# Reading a Minibinder's Grip on SecB, One Mutation at a Time

The target is SecB, a bacterial protein-export chaperone, which holds newly made proteins in an unfolded state until they can be exported.

Target sequence: MEKAVFSFCNYYFTKAKIEFLEQPENDYRVNFIPKGEFCKEDSMFKLNLGVIVSSHKDDLETNIIEIECYAEFKFSEKKNLCDIPDFFFPNSIAIIFPYIRAFISTLSLQANRCPIILPTMNLTSLQEELKNNTIEK

The site combines three kinds of surface. Helices supply F87, N91, A94, I95, F97, P98, Y99, R101, A102 and L123. A strand supplies F6 through Y11, and loops add E2, K3, A4, T120 and M121. Much of this is oily or aromatic, with polar groups such as N91 and R101 in between.

The binder is a 64-residue helical minibinder. Mutations are tried on the best design so far, and a variant replaces it only if it ranks higher. All structures, gains, losses and ties described here are computed estimates, not measurements.

Starting binder: GESLAERFQKADDQEARFAALNRFLEEADEETFAAFADKWASASDVAEKARVIREFEERLERQR

Computed backbone of the complex, before any changes:
Amino acid sequence: MEKAVFSFCNYYFTKAKIEFLEQPENDYRVNFIPKGEFCKEDSMFKLNLGVIVSSHKDDLETNIIEIECYAEFKFSEKKNLCDIPDFFFPNSIAIIFPYIRAFISTLSLQANRCPIILPTMNLTSLQEELKNNTIEK
Amino acid sequence: GESLAERFQKADDQEARFAALNRFLEEADEETFAAFADKWASASDVAEKARVIREFEERLERQR
Repeated sequence: MEKAVFSFCNYYFTKAKIEFLEQPENDYRVNFIPKGEFCKEDSMFKLNLGVIVSSHKDDLETNIIEIECYAEFKFSEKKNLCDIPDFFFPNSIAIIFPYIRAFISTLSLQANRCPIILPTMNLTSLQEELKNNTIEK
Repeated sequence: GESLAERFQKADDQEARFAALNRFLEEADEETFAAFADKWASASDVAEKARVIREFEERLERQR
């Protein structure tokens, strides 16, 4: 079994947009948009996870929350992108998920609205998206 | 010495908390990491996160 040889170094949010409907909807969808950037010079992987919460009513889709989160991971050995172990991709997303949940909950609470409950993530699908949208620089 | 879970829970800033988490993660194998990550994603506060770390510390000792 392969050991994890990376560190979680930092996370931060760069975008937080709320646009709650005047009459709250109980039916909403959450979409995650993962992207990656790997710098082989310093062995840093930067994960970007976009989150869009949308309301669907009368065939109209409205984004009520949009956030962007970045997370930085450092590998202890010099690697190329192709050398990153497969288990890194789903597990890096899982590491930052509690921080995303807390941030969205904070936005809803400060707006005096009911908390938005994030769904169980489909890590199989999200890791594939992350791999496909990761670039080496 | 102190367990990794105790270090995580007692940390007085985010940098120290990251350091405790990373020492735990450095030794996890793929199977332990996957099981940890699922429970980690569900934890809502520092005490719950520390409990997740404590649950998996036993696995790390068996892997040495």

## F18H and A41P

Would F18H in helix 2, together with A41P in helix 3, strengthen how the binder grips the target?

No, predicted binding stays roughly where it was, and the best design so far is unchanged. The model finds no reliable placement for the binder before or after, so there are no contacts to explain the tie. Histidine is more polar than phenylalanine, and proline often disturbs a helix, but neither effect shows here.

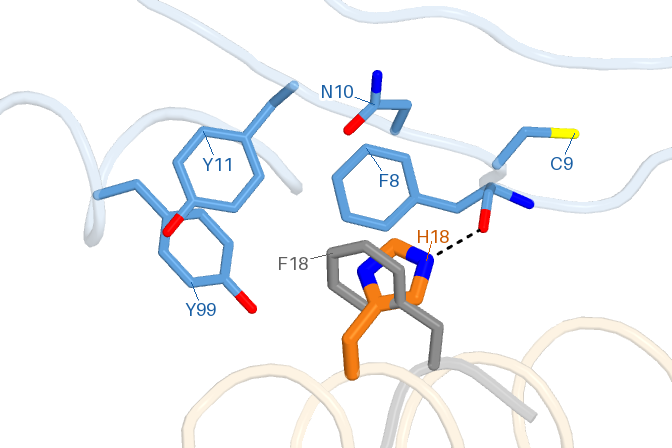
Close-up of F18H near the target's F8, C9, N10, Y11 and Y99, with the old side chain gray, the new one orange and the target's residues blue. Only one of the repeated predictions is pictured each time, with dashes for its possible hydrogen bonds; the description keeps to bonds found in a majority of the models.

## E30R and A37Y

Is the variant with E30R and A37Y, both in helix 3, predicted to strengthen or weaken binding to the target?

It is predicted to weaken it, so neither mutation is kept. One swaps a negative charge for a positive one, and the other puts a bulky ring where there was a small methyl group. The binder still has no dependable placement, so the contacts cannot say which change matters more.

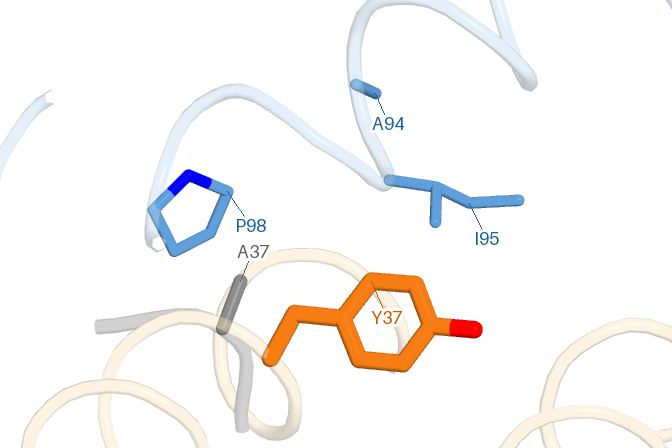
Close-up of A37Y near the target's A94, I95 and P98, with the old binder laid onto the new pose.

## E26L

Does E26L, near the end of helix 2, strengthen the binding of the binder to the target?

No, binding is predicted to get weaker, and E26 stays. The mutation trades a charged side chain for an oily one. With no trustworthy pose on either side of the change, the cause remains open.

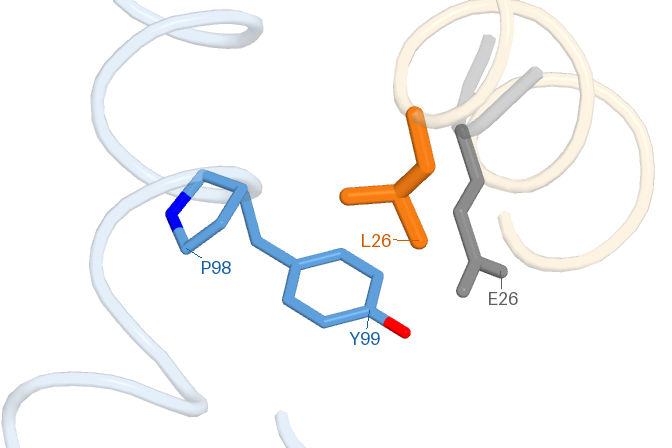
Close-up of E26L near the target's P98 and Y99, with the old binder laid onto the new pose.

## F18D and L21I

Does pairing F18D with L21I, both in helix 2, reduce the binder's affinity for the target?

Yes, the model expects it to, and the best design so far stands. L21I is a mild change between two oily side chains, while F18D replaces a large ring with a small negative charge. That makes F18D the likelier culprit, but this is an inference: the two were not separated, and no reliable contacts are available.

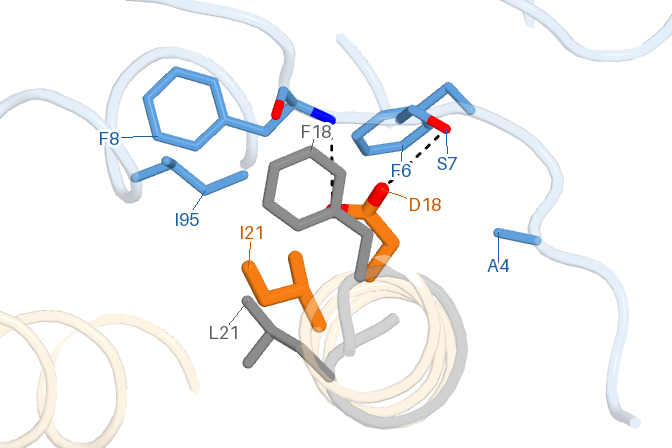
Close-up of F18D and L21I near the target's A4, F6, S7, F8 and I95, with the old binder laid onto the new pose.

## F33L

Evaluate how F33L, in helix 3, affects this binder compared with the best design so far.

It probably outperforms it, by a wide margin, and L33 is carried forward. The model had no dependable placement for F33, whereas L33 packs against the target's F6, F87 and N91. A plausible reason is size: leucine is still oily but smaller than phenylalanine, and may fit better between the target's two rings.

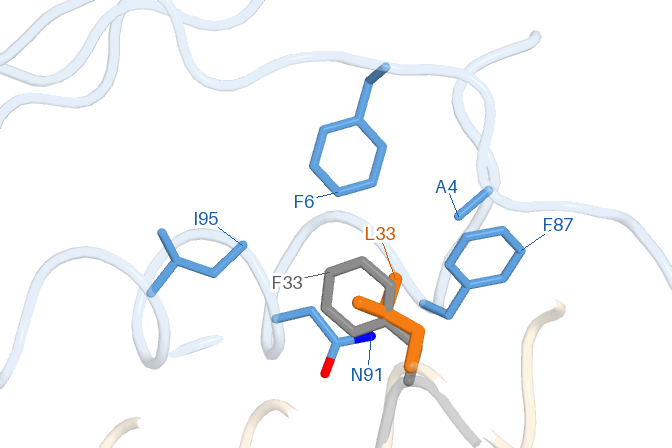
Close-up of F33L near the target's A4, F6, F87, N91 and I95.

## E30L and S42Q

Would E30L and S42Q, at opposite ends of helix 3, strengthen how the binder grips the target?

No, the pair is predicted to weaken the grip severely, and neither is kept. Beforehand, E30 packs against the target's F87 and its backbone hydrogen-bonds with the backbone of E2, while S42 only grazes R101. Afterwards the model loses its reliable pose altogether. Removing the charge at 30 may contribute, but the pair cannot be split.

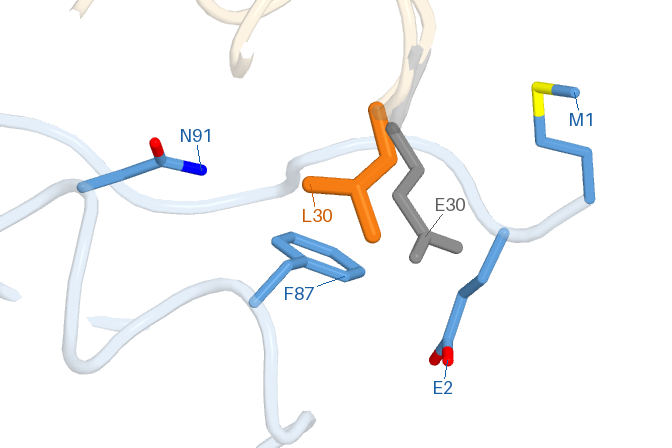
Close-up of E30L near the target's M1, E2, F87 and N91, with the variant laid onto the earlier design's pose.

## F18L and A37K

Is the variant with F18L in helix 2 and A37K in helix 3 predicted to strengthen or weaken binding to the target?

It is predicted to weaken it, and by a lot; both are dropped. In the best design so far, F18 lies against the target's strand at F8, C9, N10 and Y11, and A37 packs on N91. The variant has no dependable pose. It loses an aromatic ring at 18 and gains a long, charged chain at 37, and either could plausibly hurt.

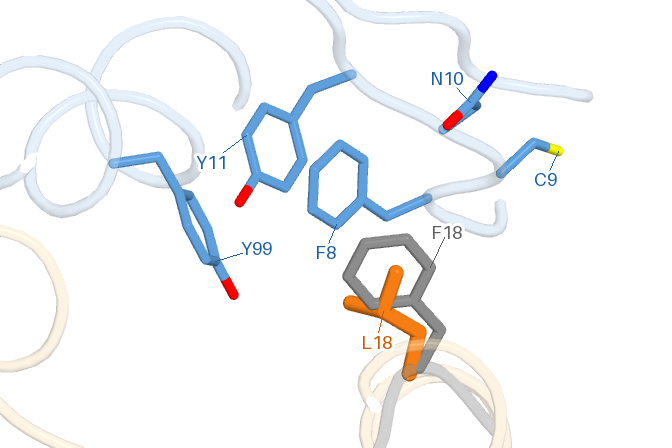
Close-up of F18L near the target's F8, C9, N10, Y11 and Y99, with the variant laid onto the earlier design's pose.

## A41Q and K49M

Does combining A41Q in helix 3 with K49M in helix 4 strengthen the binding of the binder to the target?

Yes, it is predicted to strengthen it, and both mutations are carried forward. A41 already packs on the target's A94 and F97. Q41 keeps those contacts, reaches T120 and L123 as well, and adds a side-chain hydrogen bond to the backbone of M121. The backbone hydrogen bond from position 41 to R101 survives. M49 stays on P98 and adds Y99, a sensible match of oily chain to aromatic ring. Some contacts elsewhere disappear, including backbone hydrogen bonds from A28 and E30. The gain belongs to the pair.

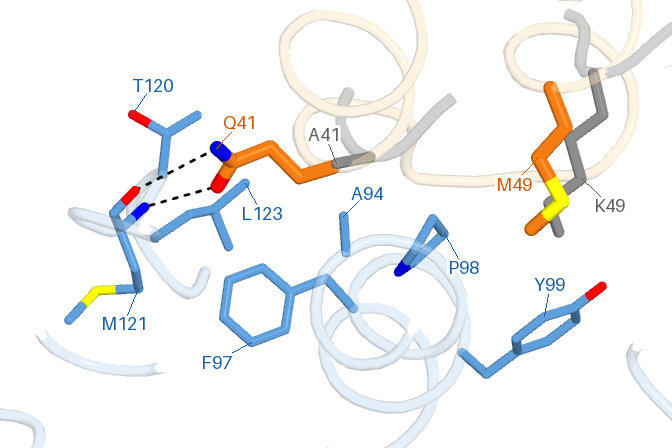
Close-up of A41Q and K49M near the target's A94, F97, P98, Y99, T120, M121 and L123.

## F18M and E26Q

Does F18M with E26Q, both in helix 2, reduce the binder's affinity for the target?

No, the prediction leaves it about as it was, and the best design so far is kept. M18 covers the same strand residues as F18: the target's F8, C9, N10 and Y11. Position 26 makes only slight contact in either form. Methionine is long and oily, which may be why it can stand in for the ring.

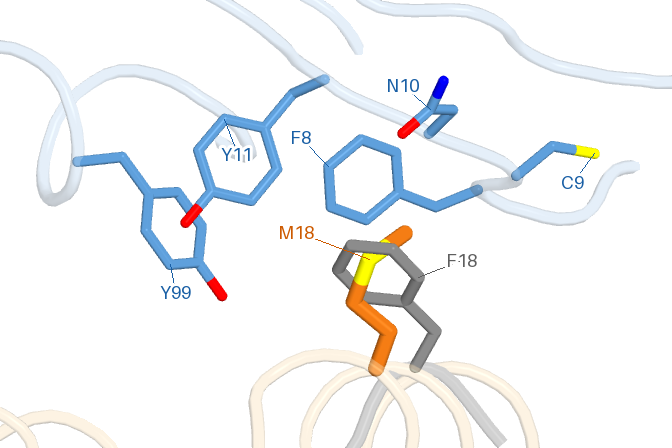
Close-up of F18M near the target's F8, C9, N10, Y11 and Y99.

## A34N and A37G

Evaluate how A34N and A37G, a turn apart in helix 3, affect this binder compared with the best design so far.

The variant probably outperforms it, and both mutations are carried forward. A34 merely brushes the target's N91, while N34 hydrogen-bonds to it, a natural pairing of two polar amide side chains. G37 keeps light contact with N91 and A94 but no longer touches L123. The new hydrogen bond is an attractive explanation, though the two mutations were never tested apart.

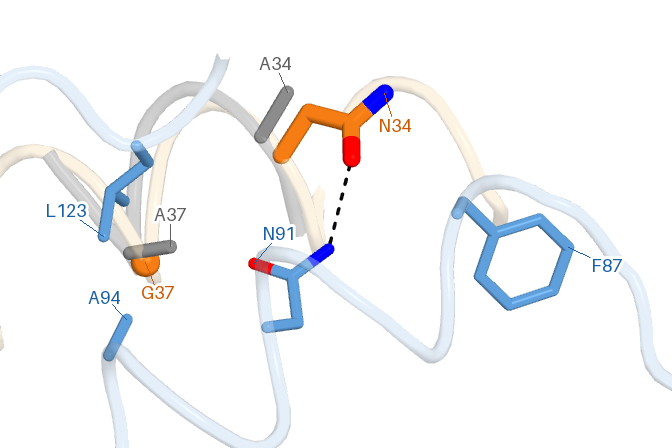
Close-up of A37G and A34N near the target's F87, N91, A94 and L123.

## G37N

Would G37N, in the middle of helix 3, strengthen how the binder grips the target?

No, it is predicted to weaken the grip greatly, and G37 stays. This happens even though N37 gains a hydrogen bond to the target's N91 and packs on N91 and A94, where glycine only skims them. The added contacts do not account for the loss. Perhaps the larger side chain costs more in crowding than it earns.

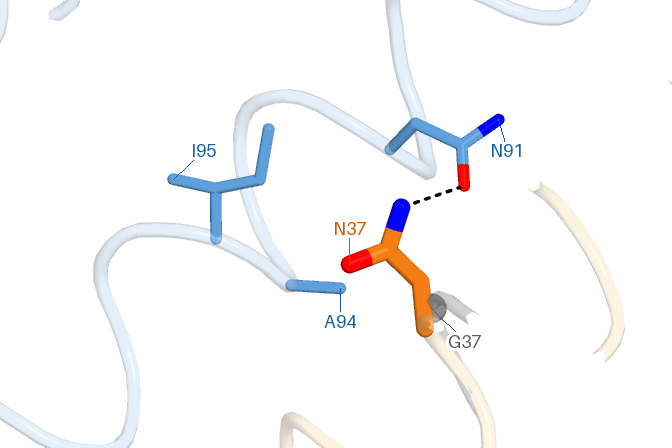
Close-up of G37N near the target's N91, A94 and I95.

## D38W and W40M

Is the variant with D38W and W40M, both in helix 3, predicted to strengthen or weaken binding to the target?

It is predicted to weaken it by a wide margin, so neither is kept. W38 now packs on the target's L123. But W40 had packed on I95 and P98 with a hydrogen bond to the backbone of I95, and M40 holds only P98. L33 also loses F6 and N91. Those losses probably outweigh the gain, with blame shared between the two mutations.

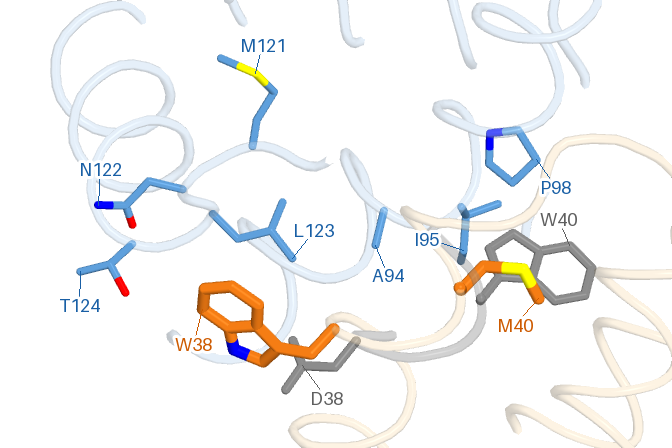
Close-up of W40M and D38W near the target's A94, I95, P98, M121, N122, L123 and T124.

## E26W and G37W

Does adding two tryptophans, E26W in helix 2 and G37W in helix 3, strengthen the binding of the binder to the target?

No, binding is predicted to get much weaker, and both are set aside. W37 packs on the target's N91, A94 and I95 and hydrogen-bonds to N91, and W26 packs on A4. Meanwhile L33 loses F6 and F87, and E30 loses F87. Two such bulky side chains may push the helices away from their earlier seat.

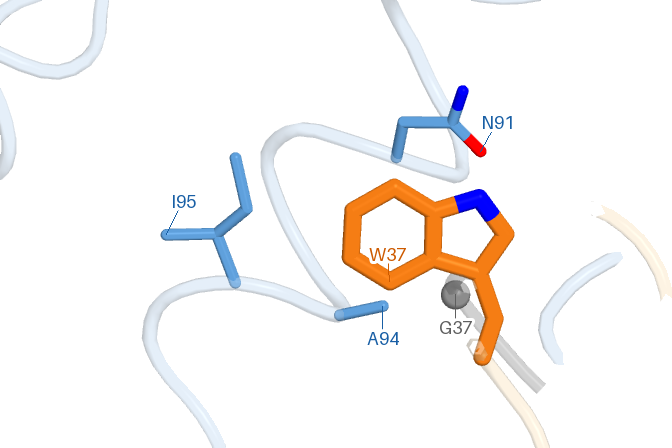
Close-up of G37W near the target's N91, A94 and I95.

## W40I and S42V

Does W40I with S42V, both in helix 3, reduce the binder's affinity for the target?

Yes, it is predicted to, and W40 and S42 remain. I40 packs on the target's A94 but gives up I95, P98 and the hydrogen bond to the backbone of I95. Position 42 makes only faint contact throughout. Isoleucine has neither tryptophan's flat ring nor its hydrogen-bonding group, a likely part of the loss.

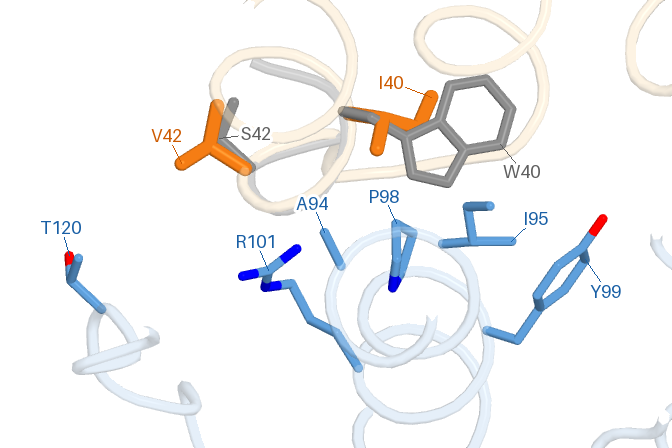
Close-up of W40I and S42V near the target's A94, I95, P98, Y99, R101 and T120.

## W40F and Q41M

Evaluate how W40F and Q41M, neighbors in helix 3, affect this binder compared with the best design so far.

The variant probably matches it, so the best design so far does not change. F40 still packs on the target's I95 and P98, though without tryptophan's hydrogen bond. M41 gives up the side-chain hydrogen bond to M121 but packs on that residue instead. Keeping an aromatic ring at 40 may be what holds the pair level.

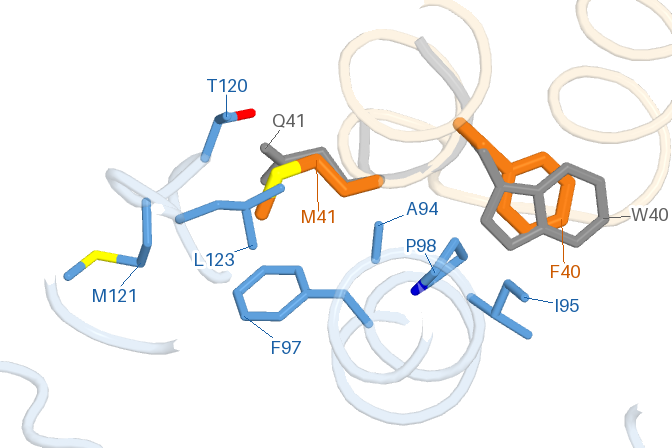
Close-up of Q41M and W40F near the target's A94, I95, F97, P98, T120, M121 and L123.

## F18W

Would F18W, in helix 2, strengthen how the binder grips the target?

No, predicted binding stays roughly where it was, and F18 is retained. W18 packs on the same four target residues, F8, C9, N10 and Y11, and adds a hydrogen bond to Y99. That extra bond brings no visible benefit. One large aromatic side chain seems to serve about as well as the other.

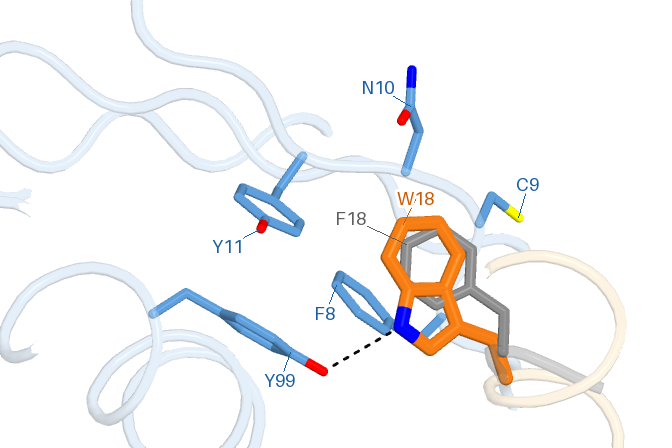
Close-up of F18W near the target's F8, C9, N10, Y11 and Y99.

## E26L on the updated design

Is the E26L variant, now built on the improved binder, predicted to strengthen or weaken binding to the target?

It is predicted to weaken it, and heavily; E26 stays for now. E26 only skims the target's E2, K3 and A4, while L26 packs on all three. More contact accompanies a poorer result, so the contacts do not explain it. An oily side chain beside charged E2 and K3 may be a poor match.

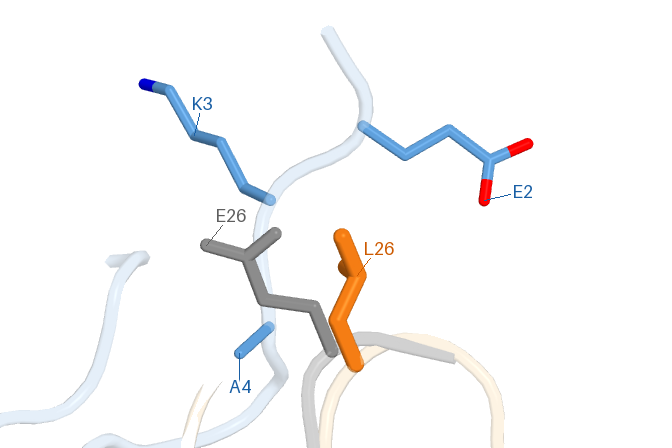
Close-up of E26L near the target's E2, K3 and A4.

## E26A and A28L

Does E26A in helix 2, joined by A28L in the following loop, strengthen the binding of the binder to the target?

Yes, it is predicted to strengthen it, and both mutations are carried forward. Yet little changes at the interface: A26 lightly touches the target's K3 and A4, and L28 grazes K3, where A28 had no lasting contact. These contacts are too slight to explain the gain, and nothing shows which mutation brings it.

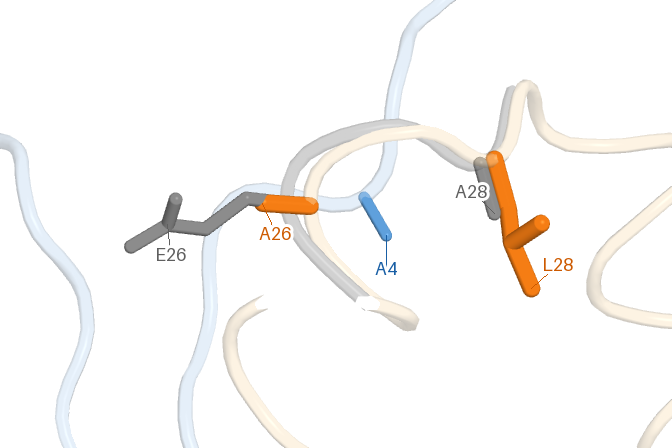
Close-up of E26A and A28L near the target's A4.

## E31D

Does E31D, in helix 3, reduce the binder's affinity for the target?

No, the prediction leaves it about the same, and E31 is kept. E31 has no steady contact with the target, and D31 only brushes M1. The negative charge is preserved and the side chain is just slightly shorter, so a small effect is unsurprising.

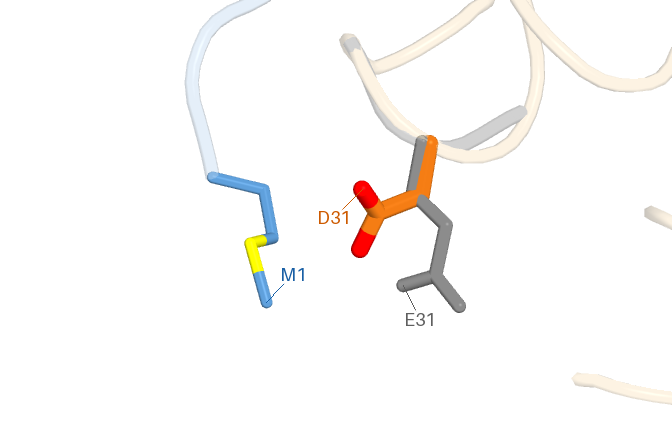
Close-up of E31D near the target's M1.

## The final design

The overall best is the binder carrying F33L, A41Q, K49M, A34N, A37G, E26A and A28L. It is predicted to bind far better than the starting design, and its modelled interface is confident.

Final binder: GESLAERFQKADDQEARFAALNRFLAELDEETLNAFGDKWQSASDVAEMARVIREFEERLERQR

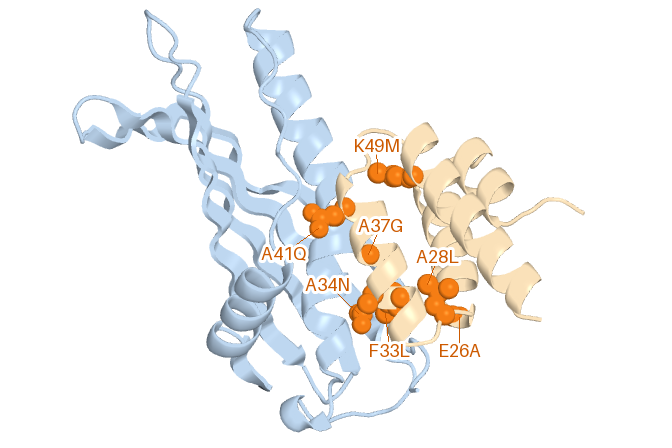
The whole final complex, with the target pale blue, the binder pale orange and the side chains that differ from the start shown as orange spheres.

## What this target wants from a binder

The predictions favor a large, oily side chain at position 18, against the target's strand from F8 to Y11. Phenylalanine and tryptophan come out level, and methionine holds level alongside E26Q. Aspartate and leucine appear only in weaker pairs. Nearby, N22 packs on S7 and F8 and hydrogen-bonds to the backbone of F8, though it was never varied.

In helix 3, leucine at 33 suits the pocket formed by F6, F87 and N91. Position 40 favors an aromatic ring over I95 and P98: phenylalanine holds level in a pair, while methionine and isoleucine sit in weaker ones. Position 41 favors a long side chain reaching toward T120, M121 and L123. Asparagine at 34 offers N91 a polar partner, and methionine at 49 covers P98 and Y99, though both arrived in pairs.

What to avoid is bulk at 37. Asparagine alone is predicted to be costly there, and tyrosine, lysine and tryptophan all appear in weaker pairs; small residues fare best. Leucine at 26 is unfavorable both times it is tried alone, whereas alanine there belongs to a stronger pair. Replacing E30 has coincided with losses, again only in pairs.

The broader lesson is that more contact does not guarantee a better prediction. G37N and E26L both touch more of the target and still rank far lower. The predictions favor side chains that match their neighbors in size and polarity without disturbing the rest of the interface.